Edits to a nanobody modelled against a bacterial BrnT family toxin

BrnT family toxin (target): MVKQHWIDHAIFKWDEAKAESNRRKHGVGFEQAVSAFDDPCALVRYDAAHSQEEDRFHLLGMVGTTLVLLVVFTEQDVIRIISARKATRQEVRYYERHR

Starting nanobody (binder, numbered sequentially along the chain): QVQLVESGGGLVQAGGSLRLSCAASGAGVALGVVTWFRQAPGKEREFVAAVNVILGRTTYLPSVKGRFTISRDNAKNTVYLQMSSLKPEDTAVYYCGGGDRLGISRNGDYDYWGQGTQVTVSS

A model of the two together, with the target as the first chain:
Amino acid sequence: MVKQHWIDHAIFKWDEAKAESNRRKHGVGFEQAVSAFDDPCALVRYDAAHSQEEDRFHLLGMVGTTLVLLVVFTEQDVIRIISARKATRQEVRYYERHR
Amino acid sequence: QVQLVESGGGLVQAGGSLRLSCAASGAGVALGVVTWFRQAPGKEREFVAAVNVILGRTTYLPSVKGRFTISRDNAKNTVYLQMSSLKPEDTAVYYCGGGDRLGISRNGDYDYWGQGTQVTVSS
């Protein structure tokens, strides 16, 4: 089943089975991952290693005031969330250096 | 490495229109924000308009709001500034700037800049 979410004019979609698997594996919901896109300090990177069939990106962004996530997504007509997890300590340091 | 190239500038009469383009190049380009600034002779560089290229969120300098429209074409890695109802005070060199953060910076704290394109509006 595909779920939809909106921020402004951006549409977010994901596979619900993937969202359930991600929640079990990483303890992070895809609705929560969508919130990281509202972080004005969030950083976007191109994932050259995994961009064979379609362009894949990483977002390193904060949810609330304390939680930094790494979100893997694609962007064409809509933003499709692939996975989301808590940032590692090294990733948090990188995020803090580039705020 | 991201490169930004502006185009579409020129000479136009007051009340006229121009469309500026900011094309981003570089394999696997990932920008979070693209912003237009302008600088008239003897003046400081001034924020004009910005777009978050992931979410599509836009912001405008109040004096251009309603006259200028910023938009994006992600398939072409290009951001446009459609300028309408142009006035002589819009005369300036227009620059696009960009960075990998999603937040819009009005002070121009960006890592990548184009060379600029001249817009001249005659009375």

All structures and outcomes below are model predictions, and none has been checked by experiment.

(1) The edit R101→K was made in CDR3 of the starting nanobody, where the arginine rested against target L43. The mutant was favored by the calculation and became the parent sequence for further edits. Lysine kept L43, reached target C41 and R99, and hydrogen-bonded to the backbone of target H98. Its slimmer tip probably fitted this spot better than the broad guanidinium group.

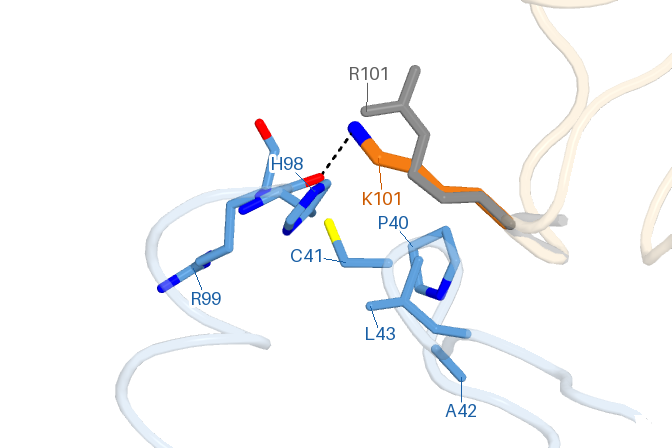
R101→K, with the old side chain in gray, the new one in orange, and target residues including C41, L43, H98 and R99 in blue. Only one of the repeated predictions is pictured each time, with dashes for its possible hydrogen bonds; the discussion ignores those that don't recur across predictions.

(2) Binder L55, in CDR2, lay against the hydrophobic target residues I7, F12 and F37. The edit L55→R was strongly disfavored by the calculation. The model could not place the mutant reliably, perhaps because a long, charged side chain was ill suited to this nonpolar patch.

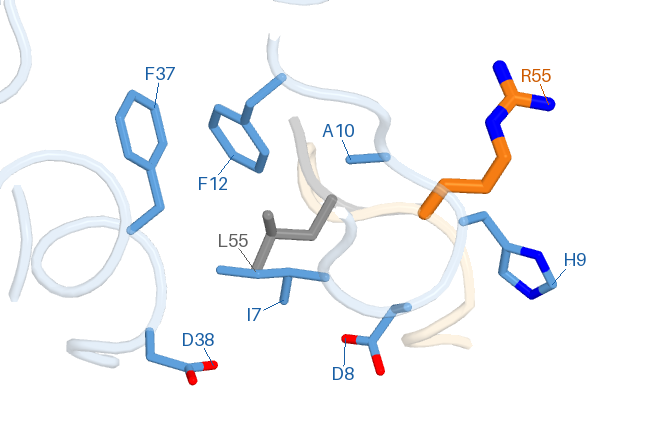
L55→R, overlaid on the parent pose, with target I7, F12, F37 and D38.

(3) K101→F replaced the lysine that contacted target C41, L43, R99 and the H98 backbone. The predicted effect was strongly negative, and the binding mode became uncertain. A rigid ring could not donate the hydrogen bond to H98 and may have been too bulky.

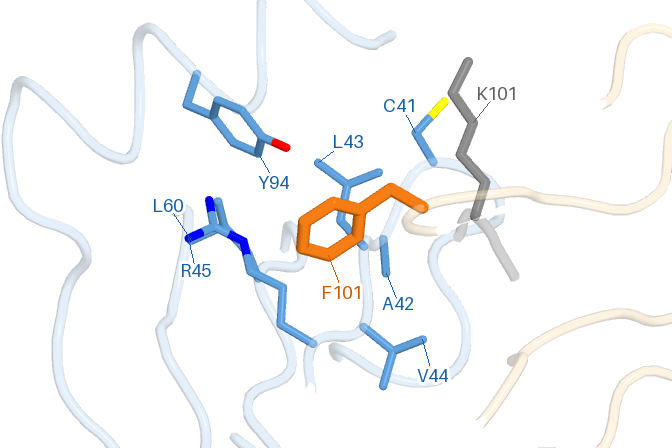
K101→F, overlaid on the parent pose, with target C41, L43, R45 and Y94.

(4) L55→Y put tyrosine in place of the leucine facing target I7, F12 and F37. By the model, this mutant was far less likely to bind. No dependable complex emerged, suggesting that the patch could not accommodate a large ring with a polar hydroxyl.

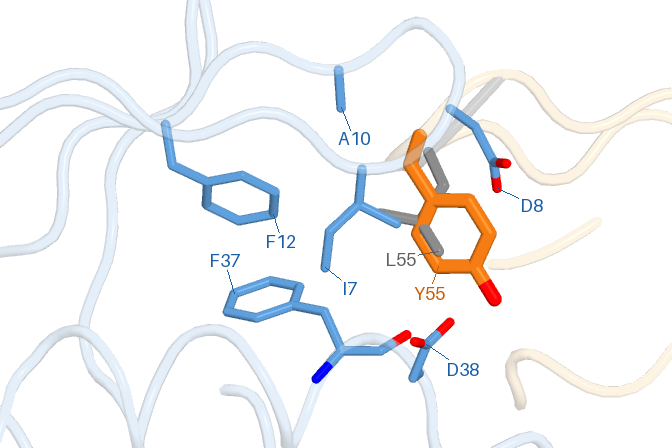
L55→Y, overlaid on the parent pose, with target I7, A10, F12 and F37.

(5) Binder G32, in CDR1, only grazed target V44. G32→N was predicted to diminish binding sharply, and left the nanobody's position in doubt. The slight original contact did not explain so large an effect; the loop may have needed glycine's small size or backbone freedom.

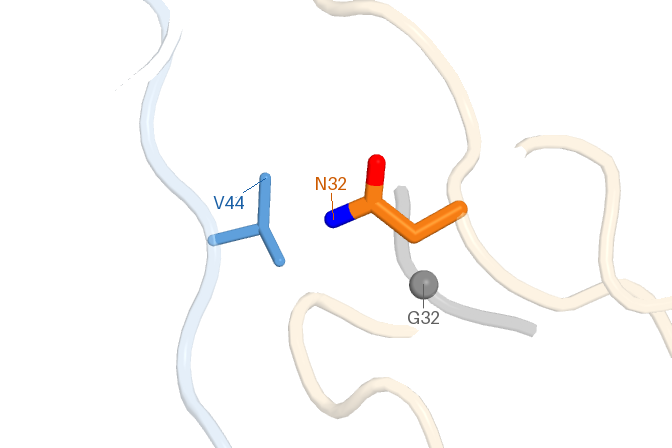
G32→N, with target V44.

(6) R57→K changed a CDR2 arginine that formed salt bridges with target D8 and D38. The predicted effect was neutral, and the parent sequence was retained. Lysine merely brushed D8, and binder L55 lost contact with target I7. The salt bridges seemed to contribute little, as is common where water competes for charged groups.

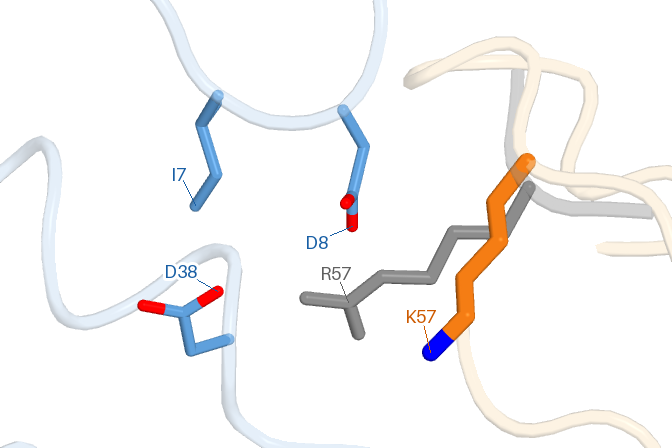
R57→K, with target I7, D8 and D38.

(7) G32→Y introduced a large aromatic side chain at the glycine that skimmed target V44. The calculation strongly disfavored the mutant and gave no trustworthy placement. Both a modest and a large side chain had now fared badly, consistent with a tight space or a glycine-dependent loop shape.

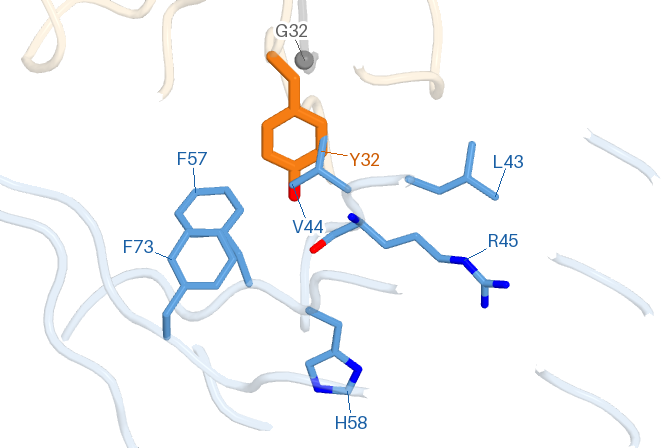
G32→Y, overlaid on the parent pose, with target L43, V44, R45, F57 and F73.

(8) L55→F kept a hydrophobic residue opposite target I7, F12 and F37, where the leucine had rested. Binding was predicted to be greatly diminished, with no well-defined complex. Because phenylalanine carried neither charge nor hydroxyl, size or shape was the likeliest problem shared by all three replacements for L55.

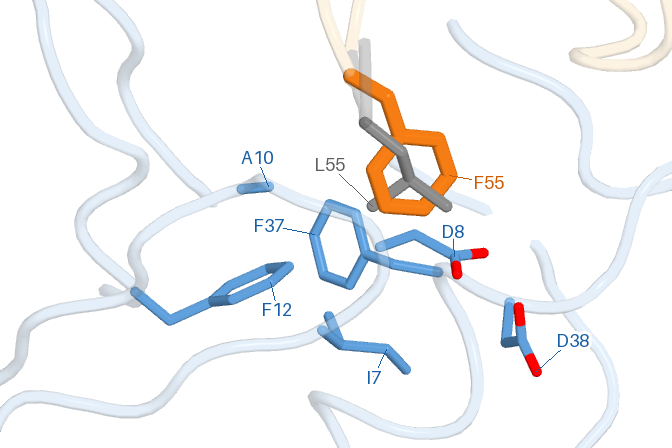
L55→F, with target I7, A10, F12 and F37.

(9) Binder A30, in CDR1, sat against the target strand residues R45, Y46 and F57. After A30→F, the nanobody was much less likely to bind, by the model, and could not be positioned with confidence. A space that suited a methyl group was probably too shallow for a phenyl ring.

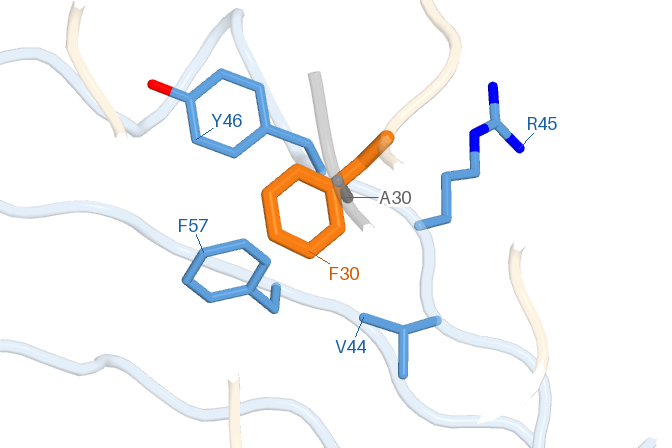
A30→F, with target V44, R45, Y46 and F57.

(10) L102→M altered a CDR3 leucine that contacted target F37, A42 and L59 and made a main-chain hydrogen bond with A42. The edit was predicted to boost binding, and the mutant became the parent sequence. Methionine preserved these interactions and added target V44, while binder I54 gained target I79. The longer, unbranched side chain likely filled the hydrophobic site more completely.

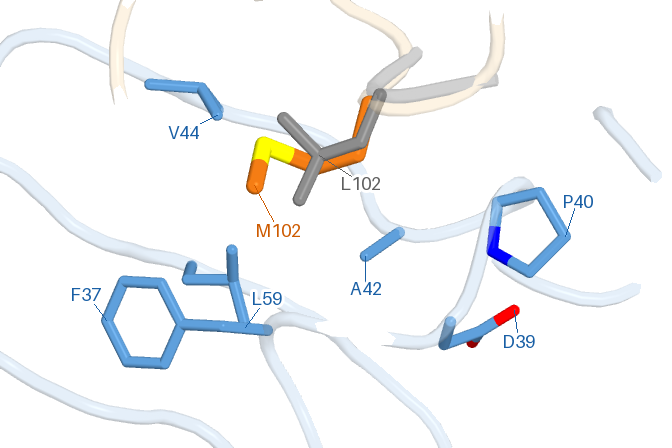
L102→M, with target F37, A42, V44 and L59.

(11) A30→S added a hydroxyl to the alanine, which in the current parent sequence touched target V44, R45, Y46 and F57. The predicted effect was negative. Serine retained only R45, suggesting that even a small polar group sat poorly against this largely nonpolar surface.

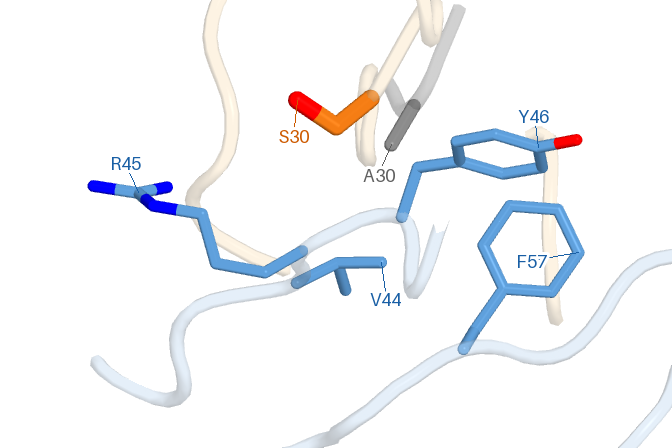
A30→S, with target V44, R45, Y46 and F57.

(12) Binder D100, in CDR3, made a salt bridge with target R45 and a main-chain hydrogen bond with target V44. With D100→V, the mutant was more likely to bind, by the model, and it was carried forward as the parent sequence. The hydrogen bond survived, the salt bridge disappeared and no contact was added, so the contacts did not explain the gain. Valine's preference for an extended backbone may have steadied the pairing with the target strand.

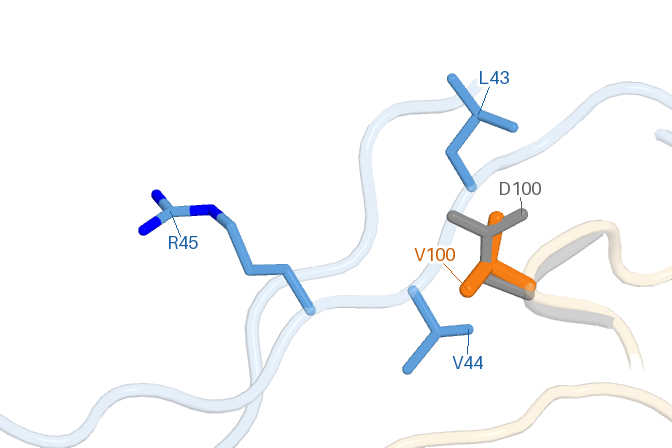
D100→V, with target L43, V44 and R45.

(13) G103→L added a side chain to the CDR3 glycine whose backbone was hydrogen-bonded to that of target P40. The predicted effect was large and negative. The bond persisted, and both L103 and binder M102 now leaned on P40, but M102 lost target F37 and binder I54 lost target I79. The extra bulk apparently drew the methionine away from part of its hydrophobic site.

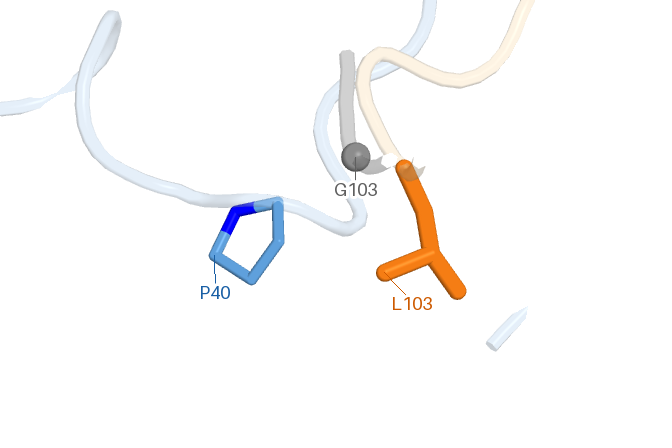
G103→L, with target P40.

(14) M102→L restored the original leucine, now alongside binder V100, in place of the methionine contacting target F37, A42, V44 and L59. The calculation disfavored the reversion. Leucine kept the main-chain bond to A42 but missed V44, and binder I54 lost target V44 and I79. This mirrored mutant 10 and supported the inference that methionine's reach improved the surrounding packing.

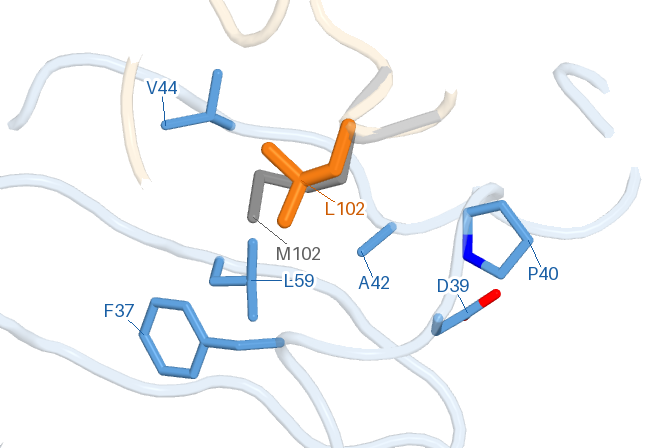
M102→L, with target F37, A42, V44 and L59.

(15) V29→I lengthened a CDR1 residue that made only glancing contact with target Y46 and F57. Predicted binding was essentially unchanged, and the edit was not kept. Isoleucine touched the same residues just as lightly, so the added carbon presumably found nothing to fill.

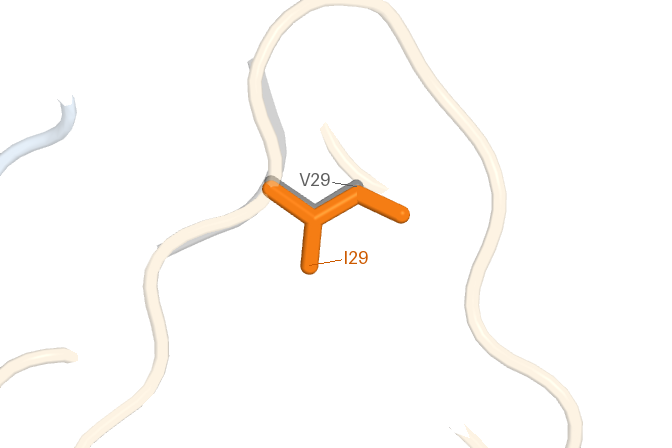
V29→I, with no target residue near enough to be drawn.

(16) R57→K was repeated in the parent sequence that now carried V100 and M102, where the arginine still paired with target D8 and D38. The calculation neither favored nor disfavored it, and arginine stayed. Lysine again only grazed D8, reinforcing the impression that these salt bridges were dispensable.

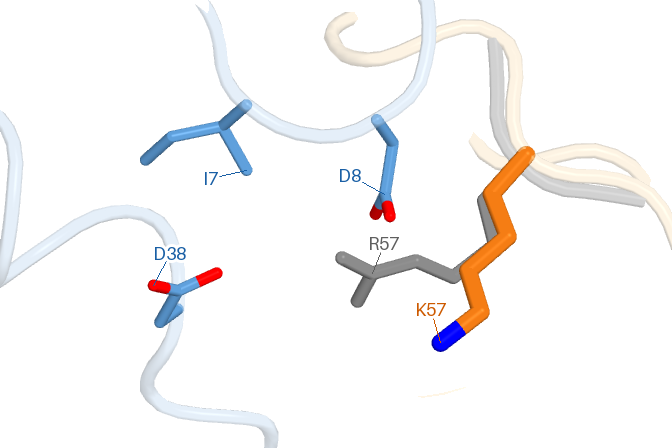
R57→K, with target I7, D8 and D38.

(17) A30→D placed a negative charge where the alanine met target R45, Y46 and F57. The edit was predicted to diminish binding greatly. Aspartate touched R45 without forming a salt bridge and hydrogen-bonded to the Y46 backbone, but lost the packing against Y46 and F57. The new bond probably could not repay that loss and the cost of stripping water from a carboxylate.

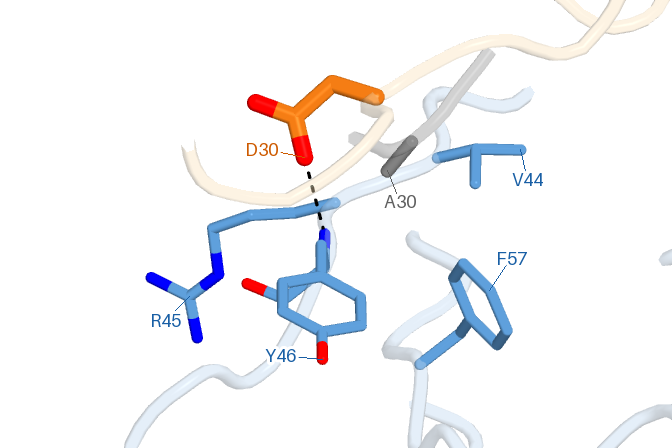
A30→D, with target V44, R45, Y46 and F57.

(18) R57→Q removed the charge from the arginine bridging target D8 and D38. By the model, the mutant was about as likely to bind as the parent sequence, which was retained. Glutamine hydrogen-bonded to D8, and binder I54 lost target V44. A positive charge here therefore appeared unnecessary.

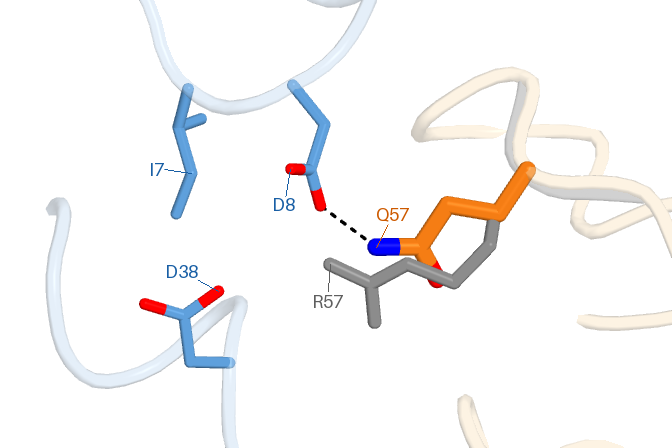
R57→Q, with target I7, D8 and D38.

The best design combined R101→K, L102→M and D100→V. The calculation favored it strongly over the starting nanobody, and its interface was predicted with confidence.

Final nanobody: QVQLVESGGGLVQAGGSLRLSCAASGAGVALGVVTWFRQAPGKEREFVAAVNVILGRTTYLPSVKGRFTISRDNAKNTVYLQMSSLKPEDTAVYYCGGGVKMGISRNGDYDYWGQGTQVTVSS

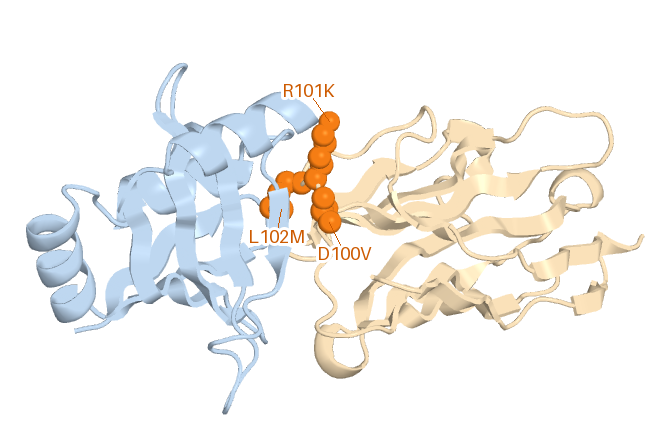
The final complex, with the target in pale blue, the binder in pale orange, and side chains that differ from the start as orange spheres.

Against this target, the predictions favored a CDR3 held by main-chain hydrogen bonds from binder positions 100, 102 and 103 to target V44, A42 and P40. Within that stretch, they preferred valine to aspartate at 100, lysine at 101 to reach the target H98 backbone, flexible methionine at 102 against target F37, V44 and L59, and glycine at 103. CDR2 supplied further hydrophobic contact through L55, against target I7, A10, F12 and F37, and through I54, against target F37, V44, F73 and I79. Neither I54 nor framework N74, which hydrogen-bonded to target E75, was varied. In CDR1, the model favored small, nonpolar alanine at 30 and glycine at 32.

The predictions argued against larger side chains at binder positions 30, 32, 55 and 103, polar or charged groups at 30, and phenylalanine at 101. Positions 29 and 57 tolerated the replacements tried. Overall, the model rewarded backbone pairing and closely fitted hydrophobic side chains more than salt bridges to target D8, D38 or R45.